Substitutions in an antibody Fv against an SRPBCC domain-containing protein

The target was an SRPBCC domain-containing protein from a Rhodospirillaceae bacterium.

Target sequence: MSNAPEITEAADSTRTLQVSRDFAVPVERLFAAWTDASQTCQWMGPKNVSCRIDRWDFQEGGDYVIVMLSAENKEHAAHGVFGTIDPPNRLTMSWIWQHEGEMQGVETFLDLKFTATTEGASELQLTHTMLPDGEMADAHSDGWQGALECLDAYLAE

Starting Fv, with heavy and light chains each numbered sequentially: VH: QVQLVQSGAEVKKPGASVKVSCKASGYTFTNHLMHWVRQAPGQGLEWMGWISPLFDMTNYAQKFQGRVTMTRDTSISTAYMELSRLRSDDTAVYYCARRLGPRKRGAYRTFGYWGQGTLVTVSS VL: DIQMTQSPSSLSASVGDRVTITCRASQSIGNFLNWYQQKPGKAPKLLIYAGDKLQSGVPSRFSGSGSGTDFTLTISSLQPEDFATYYCQQYYGTKATFGQGTKVEIK

Folding the sequences together gives this model.
């Protein structure tokens, strides 16, 4: 079960979204699901959306491109660069939507912290910063909660 | 009012390093990337990379990878660009730049605010 | 790795002329294309962003058009203050690149 998301206002009216969720898998498995492209593409995105990875240069400063395809074949591409890679504890990355809309080209950042909680269990703390306003923070809260449900289902297989 | 004020001109010998500063004011320093762009005399503009002051995360143009280091000091709202192993063709004006604010759709991928430029001359 | 090719590299024109500058990307960049004006000794000034959006304070004689790979900056009636060098710049992915520049000179 996920904890209720938290959204806080930063200076200049940007928003910080924080979502935490427990998983019944070791922290190494949870970290791999975010960092192994073949695994990431199995769960990333809302239900009924297929995923394609066009780039995955997994090193500090390396770039990535994740493409989510709707049933109508509309592409929703996210891209960015990897920052800190500290297995199995932390991953940071920039996160920029390319598709047309209110988020197009907006530079945002993910900070993913992975913690072992009990034997065989773990917690993800997802922090998404530099969201431009409350509406976009709410939309991303909904999006991440949906994606983390898919991650939970993926890891239970 | 957004202002980017850069350090003064420098003269260096080949093989040395240079560190240019860019002091930001009029906005929350950690809320925006800082870009660096250079221009050799009589030549075009060349993007060097960016730093995220909040995360201390960097992204460099491939040409400068291994020679450029971008840093910041958030306590004084200042970004730095250091270029090592200087050559004569590194003679250029170096600019810091920031995007337009988040309220303009389509403006996030821009260089809307610029520093005054710092001339770095590399000569033997 | 996206290359931007501007044409022409320079041009001569008279006050009142219509001036057209083109920019071609080596791959599709959607509308992630900006135009800048630079006068000698000065930092560049943003004119057009997102292919066709006019920056605040820029005269309406400037316009941008195009998407994908081919983009155009148009000055409908050239003024004395418009003699400068113009750059296109893409920022589609994680790395930005500039065109080589187009110098607009008095005929």
């Amino acid at each position: 079960m996920s904890n209720a998301p938290e959204i806080t206002e930063a200076a200049d009216s940007t928003r910080t979204l924080q979502v935490s969720r427990d998983f019944a898998v070791p922290v190494e498995r949870l970290f791999a699901a975010w960092t192994d492209a073949s695994q990431t593409c199995q769960w990333m995105g809302p239900k009924n959306v297929s995923c394609r990875i066009d780039r995955w240069d997994f090193q500090e400063g390396g770039d990535y491109v994740i493409v989510m395809l709707s049933a109508e074949n509309k592409e929703h591409a996210a891209h960015g660069v990897f920052g800190t890679i500290d297995p199995p504890n932390r991953l940071t990355m920039s996160w920029i939507w390319q598709h047309e809309g209110e988020m197009q080209g907006v530079e945002t950042f993910l900070d993913l912290k992975f913690t072992a909680t009990t034997e065989g269990a773990s917690e993800l703390q997802l922090t998404h910063t530099m969201l431009p306003d409350g509406e976009m923070a709410d939309a991303h809260s909904d999006g991440w909660q949906g994606a983390l449900e898919c991650l939970d289902a993926y890891l239970a297989e | 009012q957004v202002q980017l004020v850069q350090s003064g001109a420098e003269v260096k010998k080949p093989g040395a390093s240079v560190k240019v500063s860019c002091k930001a004011s009029g906005y929350t320093f950690t809320n925006h990337l800082m870009h660096w762009v250079r221009q050799a005399p009589g030549q075009g503009l060349e993007w060097m990379g960016w730093i995220s002051p909040l995360f201390d995360m960097t992204n460099y143009a491939q040409k400068f990878q291994g020679r450029v280091t971008m840093t910041r000091d958030t306590s004084i709202s200042t970004a730095y660009m250091e270029l090592s192993r200087l050559r004569s063709d590194d003679t250029a004006v170096y600019y810091c730049a920031r995007r337009l604010g988040p309220r303009k759709r389509g403006a996030y991928r821009t260089f809307g605010y610029w520093g005054q430029g710092t001339l770095v001359t590399v000569s033997s | 790795d996206i290359q931007m090719t501007q044409s022409p590299s320079s041009l001569s024109a008279s006050v009142g002329d219509r001036v057209t500058i083109t920019c071609r990307a080596s791959q599709s960049i959607g509308n992630f294309l900006n135009w800048y004006q630079q006068k000698p000794g000065k930092a560049p000034k943003l004119l057009i962003y997102a292919g066709d959006k006019l920056q605040s304070g820029v005269p309406s004689r400037f316009s941008g058009s195009g998407s994908g790979t081919d983009f155009t900056l148009t000055i409908s009636s050239l003024q004395p203050e418009d003699f400068a060098t113009y750059y296109c710049q893409q920022y589609y992915g994680t790395k930005a690149t500039f065109g080589q520049g187009t110098k607009v000179e008095i005929k």

Every structure and binding effect described here was computed, and none was measured.

1. Heavy M57N/R105K was disfavored by the calculation relative to the starting Fv, which remained the working design. Heavy M57, in CDR-H2, had lain across target strand residues G83, T92, M93 and F109, while heavy R105, in CDR-H3, had rested against target E102. The candidate could not be placed on the target with confidence. Replacing a flexible, nonpolar methionine with a short amide may have left that strand surface poorly covered, but the effect could not be separated from that of the lysine.

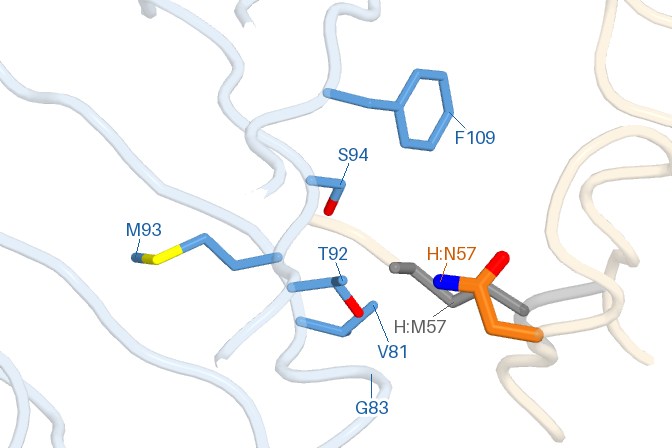
Heavy M57N near target V81, G83, T92, M93, S94 and F109, with the candidate laid onto the earlier pose, the old side chain gray, the new one orange and target residues blue. These views use one predicted model apiece and draw its polar contacts as dashes; the text goes by what most predictions agree on, which may be fewer bonds.

2. Heavy N31V was predicted to be deleterious and was dropped. The asparagine, in CDR-H1, had hydrogen bonded to target D12 and packed against both D12 and M130. With valine, no reliable pose emerged. Valine has no polar side-chain atoms to offer an aspartate, so the result suggested that this position needed hydrogen bonding capacity.

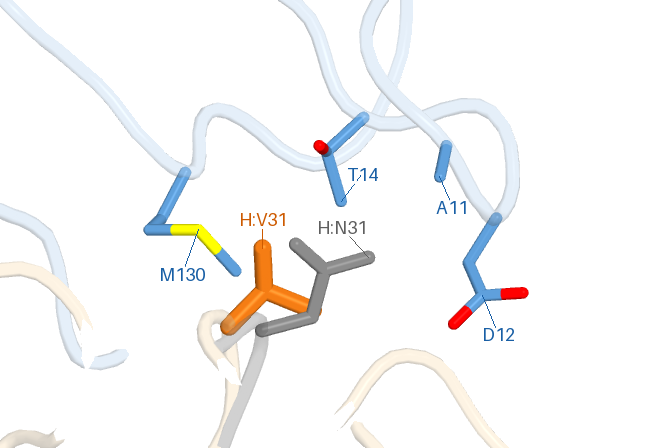
Heavy N31V, overlaid on the earlier pose, beside target A11, D12, T14 and M130.

3. Light Y91F was inferior by the score, so the tyrosine stayed. This CDR-L3 residue had only grazed target E107, yet the candidate had no dependable binding mode. The substitution removed just the hydroxyl, a plausible partner for a nearby carboxylate, although so faint a contact did not by itself explain the loss.

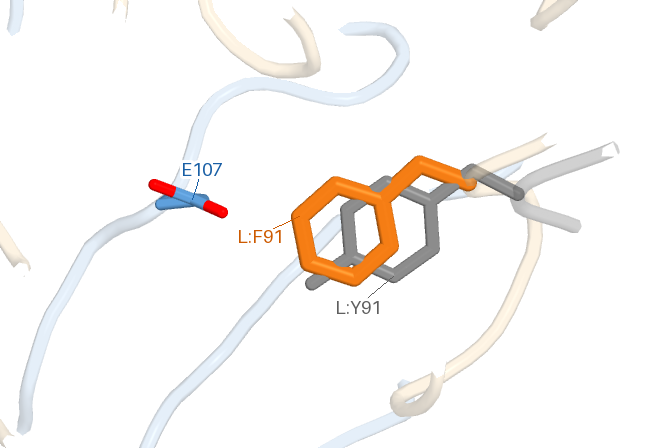
Light Y91F next to target E107.

4. Heavy F55I was strongly favored by the calculation and became the working design. The phenylalanine in CDR-H2 had spread over target F109, D111 and T129, whereas the isoleucine kept only F109. Elsewhere, heavy N31 gained packing and a hydrogen bond with target T14, and heavy W50 reached target F109. Contacts were lost between heavy N31 and target M130, heavy L33 and target E107, and light Y92 and target Q98. The large gain thus came with less contact at the substituted position itself. Possibly the smaller side chain let the neighboring residues settle better against the strands.

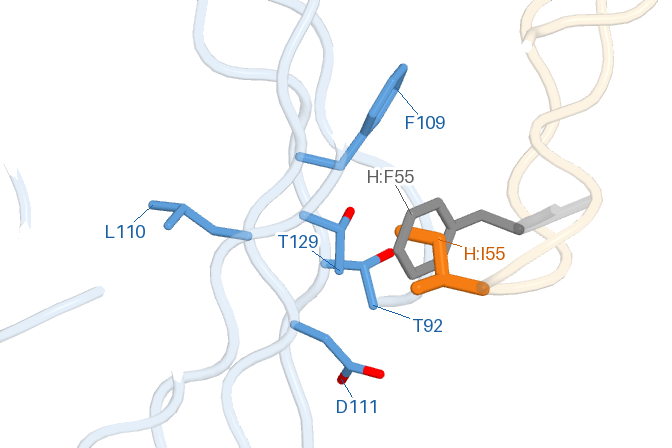
Heavy F55I among target T92, F109, L110, D111 and T129.

5. Heavy L54W was predicted to be highly deleterious, and the working design was kept. Leucine at this CDR-H2 position packed against target T129, and so did tryptophan. The contacts gave no clear reason for the penalty, though a large, rigid indole that found no new partner may have been hard to accommodate.

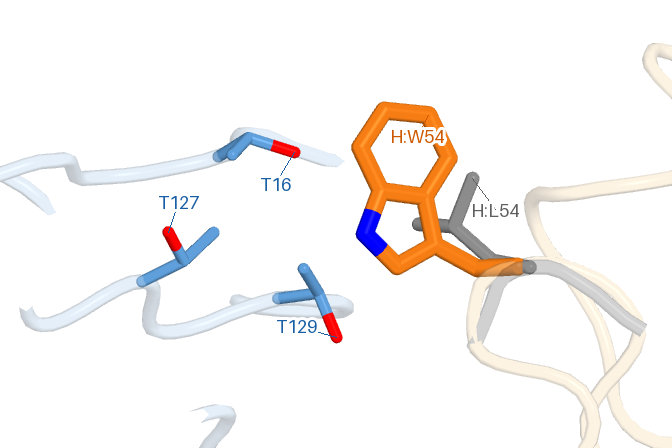
Heavy L54W with target T16, T127 and T129.

6. Heavy Y27L was predicted to be neutral and was not adopted. The CDR-H1 tyrosine had been marginally in touch with target D12, and the leucine made no lasting contact. Heavy N31 and L54 picked up target M130, and heavy L33 regained target E107. Against that, heavy N31 lost its packing and hydrogen bond with target T14, and heavy M57 left target V81. These shifts apparently balanced out, and the ring at heavy position 27 seemed dispensable.

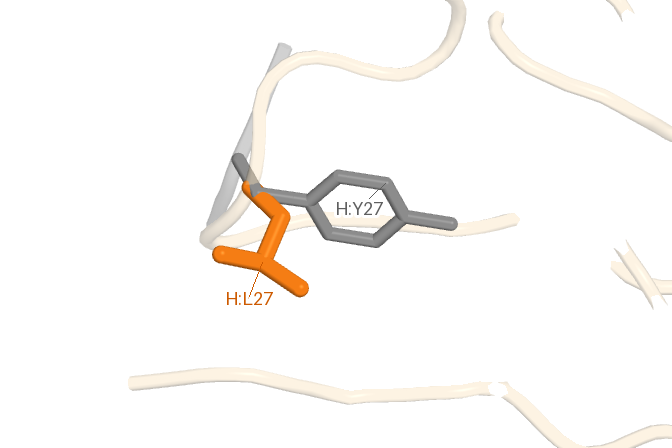
Heavy Y27L, with the earlier binder laid onto the new pose and no target residue close enough to draw.

7. Light Y92T/T94Y was far inferior by the score and was discarded. In CDR-L3, light Y92 had only brushed target H79 and Q98, but light T94 had hydrogen bonded to target D63 and fitted against G80 and V81. The candidate yielded no trustworthy pose. A tyrosine would hold its hydroxyl much farther out than threonine and could crowd that close fit. This made light T94Y the likelier culprit, though neither substitution was tested alone.

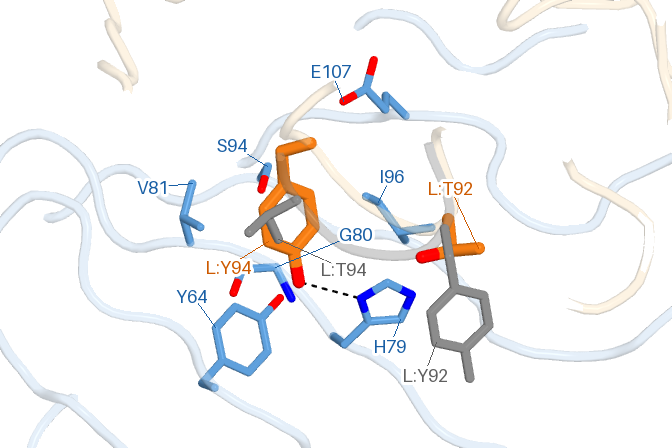
Light Y92T/T94Y near target Y64, H79, G80, V81, S94, I96 and E107.

8. The calculation strongly disfavored heavy L33P, which was also set aside. The CDR-H1 leucine had packed against target F109 and M130, a nonpolar pair well suited to an aliphatic side chain. With proline, the placement of the Fv became uncertain. Proline has less reach, lacks a backbone NH and restricts the main chain, so it could have both weakened the packing and distorted the loop.

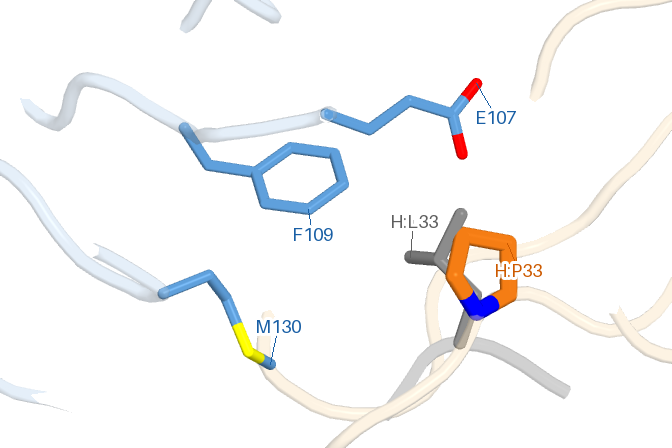
Heavy L33P beside target E107, F109 and M130.

9. Heavy I55F with light G93R was predicted to be markedly deleterious, leaving the working design unchanged. The restored phenylalanine contacted target F109, as isoleucine had. In CDR-L3, the glycine had scarcely reached target H79, while the arginine packed on both H79 and V65. Heavy R99 gained a salt bridge to target E107, and light Y92 gained packing and a backbone hydrogen bond with target Q98. However, heavy N31 lost target T14 and heavy W50 lost target F109, undoing the gains of candidate 4. The outcome was consistent with a preference for isoleucine at heavy position 55, although the arginine may have carried its own cost.

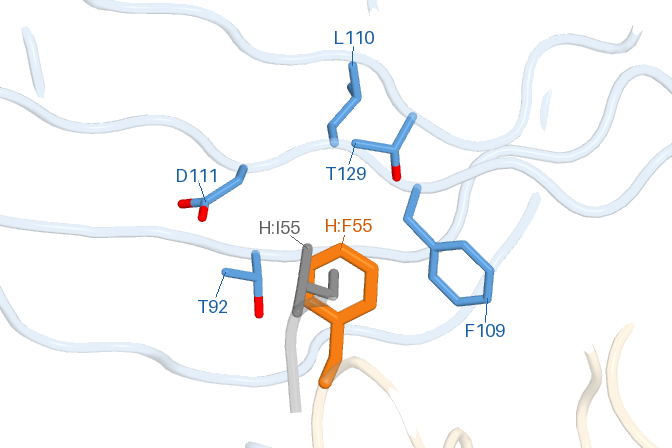
Heavy I55F against target T92, F109, L110, D111 and T129.

10. Heavy S52H/L54V was superior by the score and became the working design. In CDR-H2, serine had packed only on target F109, whereas histidine also reached M130 and hydrogen bonded to T129. The valine gave up the contact that leucine had made with target T129. Heavy P53 now met target M130 and heavy R103 met target A11, while heavy W50 left target V81 and heavy I55 left target F109. An imidazole can both pack and hydrogen bond, which suited a threonine beside nonpolar residues, and the shorter valine may have made room for it. Only the pair could be credited.

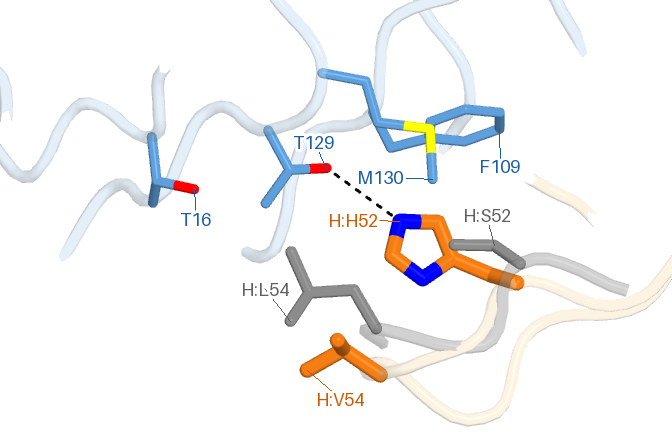
Heavy S52H/L54V facing target T16, F109, T129 and M130.

11. Heavy N31Q made essentially no difference to the calculation, and asparagine was retained. The hydrogen bond to target T14 gave way to packing on the adjacent loop residue S13, so that particular bond was apparently not essential. Taken with the valine result, this suggested that a polar amide suited the position and that its exact length mattered less.

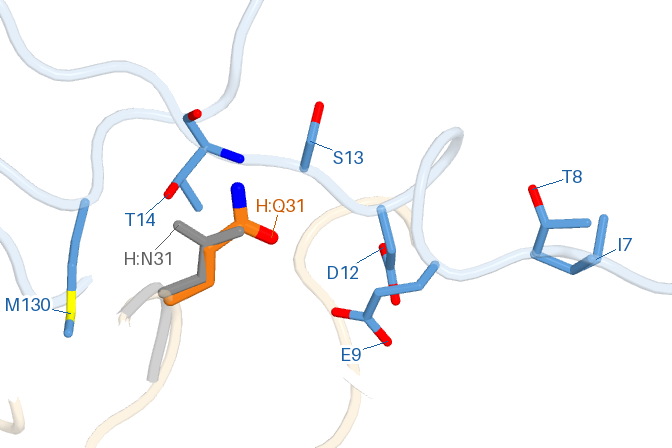
Heavy N31Q near target I7, T8, E9, D12, S13, T14 and M130.

12. Heavy N31Y/L33Y was predicted to be severely deleterious and was rejected. Heavy N31 had supplied the hydrogen bond to target T14, and heavy L33 the packing on target F109 and M130. The candidate had no well-defined pose. Two large rings so close together in CDR-H1 may have exceeded the available space, though either one could have been responsible.

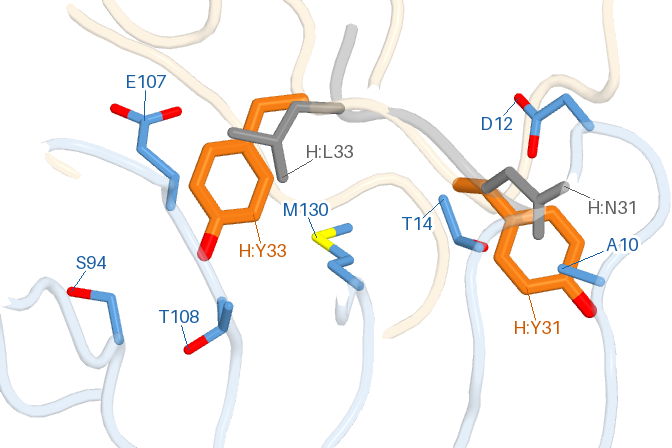
Heavy N31Y/L33Y with target A10, D12, T14, S94, E107, T108 and M130.

13. Heavy Y27F/I55F was disfavored by the calculation, so the working design stood. Either ring at heavy position 27 only skimmed target D12. Heavy I55, by now resting on target T92 and D111, became a phenylalanine that covered F109, L110, D111 and T129. Heavy W50 regained target V81, and heavy R103 lost target A11. Since heavy position 27 had tolerated leucine, the ring at 55 was the more probable cause. Its broader footprint again brought no predicted advantage, and the contacts did not reveal why.

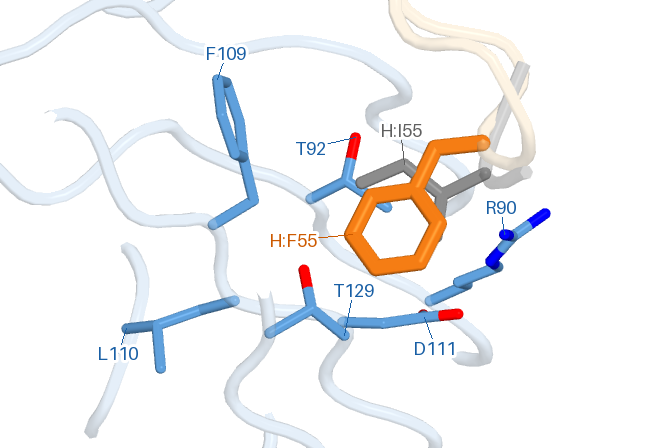
Heavy I55F beside target R90, T92, F109, L110, D111 and T129.

14. Heavy R103S was level with the working design by the score and was not carried forward. Arginine and serine at this CDR-H3 position both packed against A11 in a target helix. An alanine offers no charge for a guanidinium to pair with, which probably explained why the long, basic side chain was expendable.

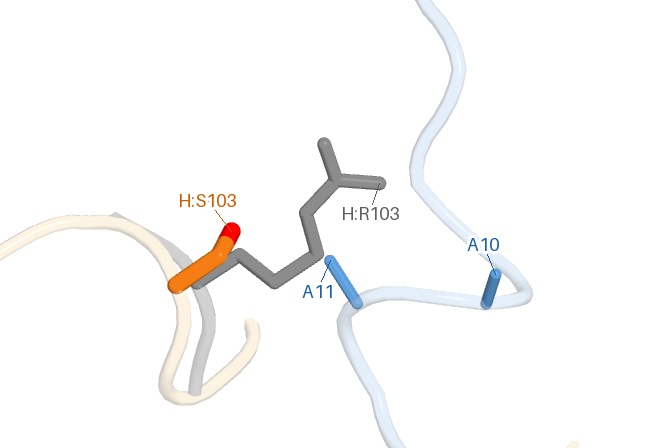
Heavy R103S next to target A10 and A11.

15. Heavy H52M/R109N was far inferior by the score and was not kept. Heavy H52 had packed on target F109 and M130 and hydrogen bonded to T129. Heavy R109, in CDR-H3, had packed and formed a salt bridge with target E107 while hydrogen bonding to the backbone of G105. The candidate could not be docked convincingly. Methionine is a poor hydrogen bond partner, and asparagine lacks the charge and reach of arginine, so two polar anchors were probably removed at once. Their separate costs remained unknown.

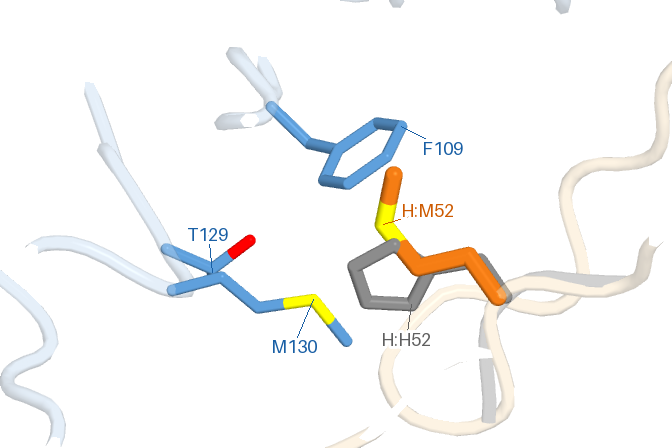
Heavy H52M, superimposed on the earlier pose, near target F109, T129 and M130.

16. Heavy L33I/D56M was predicted to be beneficial and became the working design. Isoleucine preserved the packing of leucine on target F109 and M130. In CDR-H2, the aspartate had been at the fringe of target T84, and the methionine made no persistent contact. The gains appeared elsewhere: heavy W50 hydrogen bonded to target E107, and backbone hydrogen bonds joined heavy N31 to target T14 and heavy I55 to target R90. Heavy R109 lost its packing on target E107 but kept the salt bridge. The branching of isoleucine may have reseated the loops, or removing a negative charge may have helped against an acidic target. The pair did not distinguish these possibilities.

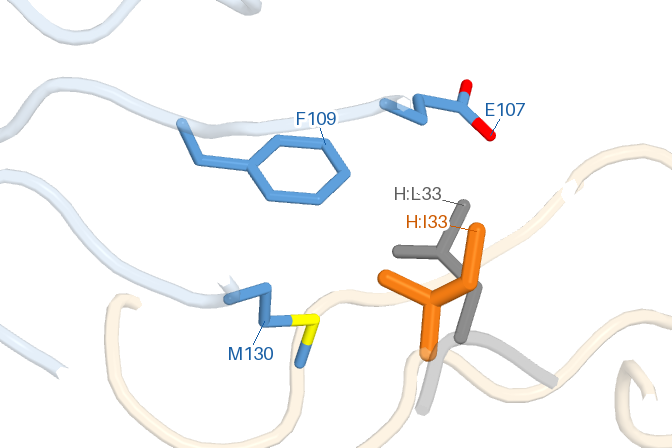
Heavy L33I alongside target E107, F109 and M130.

Candidate 16 was the best design overall, far superior to the starting Fv by the score and with a confidently predicted interface. It carried heavy L33I/S52H/L54V/F55I/D56M and an unchanged light chain.

Final Fv: VH: QVQLVQSGAEVKKPGASVKVSCKASGYTFTNHIMHWVRQAPGQGLEWMGWIHPVIMMTNYAQKFQGRVTMTRDTSISTAYMELSRLRSDDTAVYYCARRLGPRKRGAYRTFGYWGQGTLVTVSS VL: DIQMTQSPSSLSASVGDRVTITCRASQSIGNFLNWYQQKPGKAPKLLIYAGDKLQSGVPSRFSGSGSGTDFTLTISSLQPEDFATYYCQQYYGTKATFGQGTKVEIK

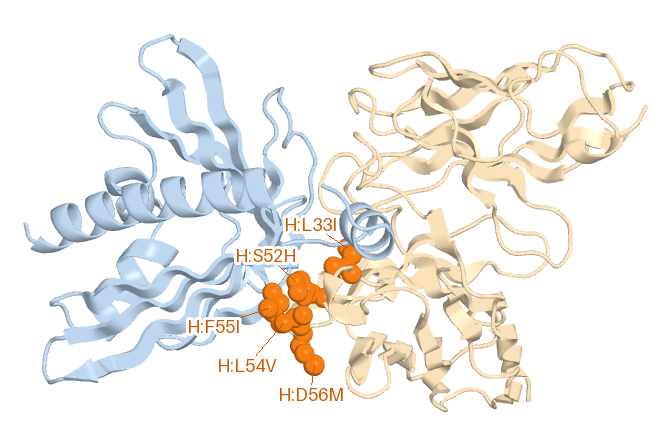
The whole final complex, with the target pale blue, the binder pale orange and side chains that differ from the start as orange spheres.

The predictions favored close, moderately sized packing on the target strands. Target F109 and M130 were covered by an aliphatic residue at heavy 33 and a histidine at heavy 52 that also hydrogen bonded to T129, with heavy W50 adding to the cover of F109. Isoleucine was preferred at heavy 55, over target T92 and D111, and the long, nonpolar heavy M57 spanned target V81, G83 and T92 to S94.

Around that surface, the favored design supplied polar partners for the target's acidic and loop residues. Target E107 took a salt bridge from heavy R109 and hydrogen bonds from heavy W50 and light Y91. Target D63 paired with the small hydroxyl side chain of light T94, and target D12 with heavy R98 and, through its backbone, heavy H32. An amide at heavy 31 suited target S13 and T14. Heavy 27 and 103 tolerated the smaller residues tried there.

The calculations argued against tryptophan at heavy 54, phenylalanine at heavy 55, proline at heavy 33, valine at heavy 31 and loss of the light Y91 hydroxyl. Less certainly, because the evidence came from paired substitutions, they also disfavored tyrosines at heavy 31 and 33 or light 94, and replacement of heavy H52, M57 or R109. A wider footprint alone was a poor guide to predicted binding on this target.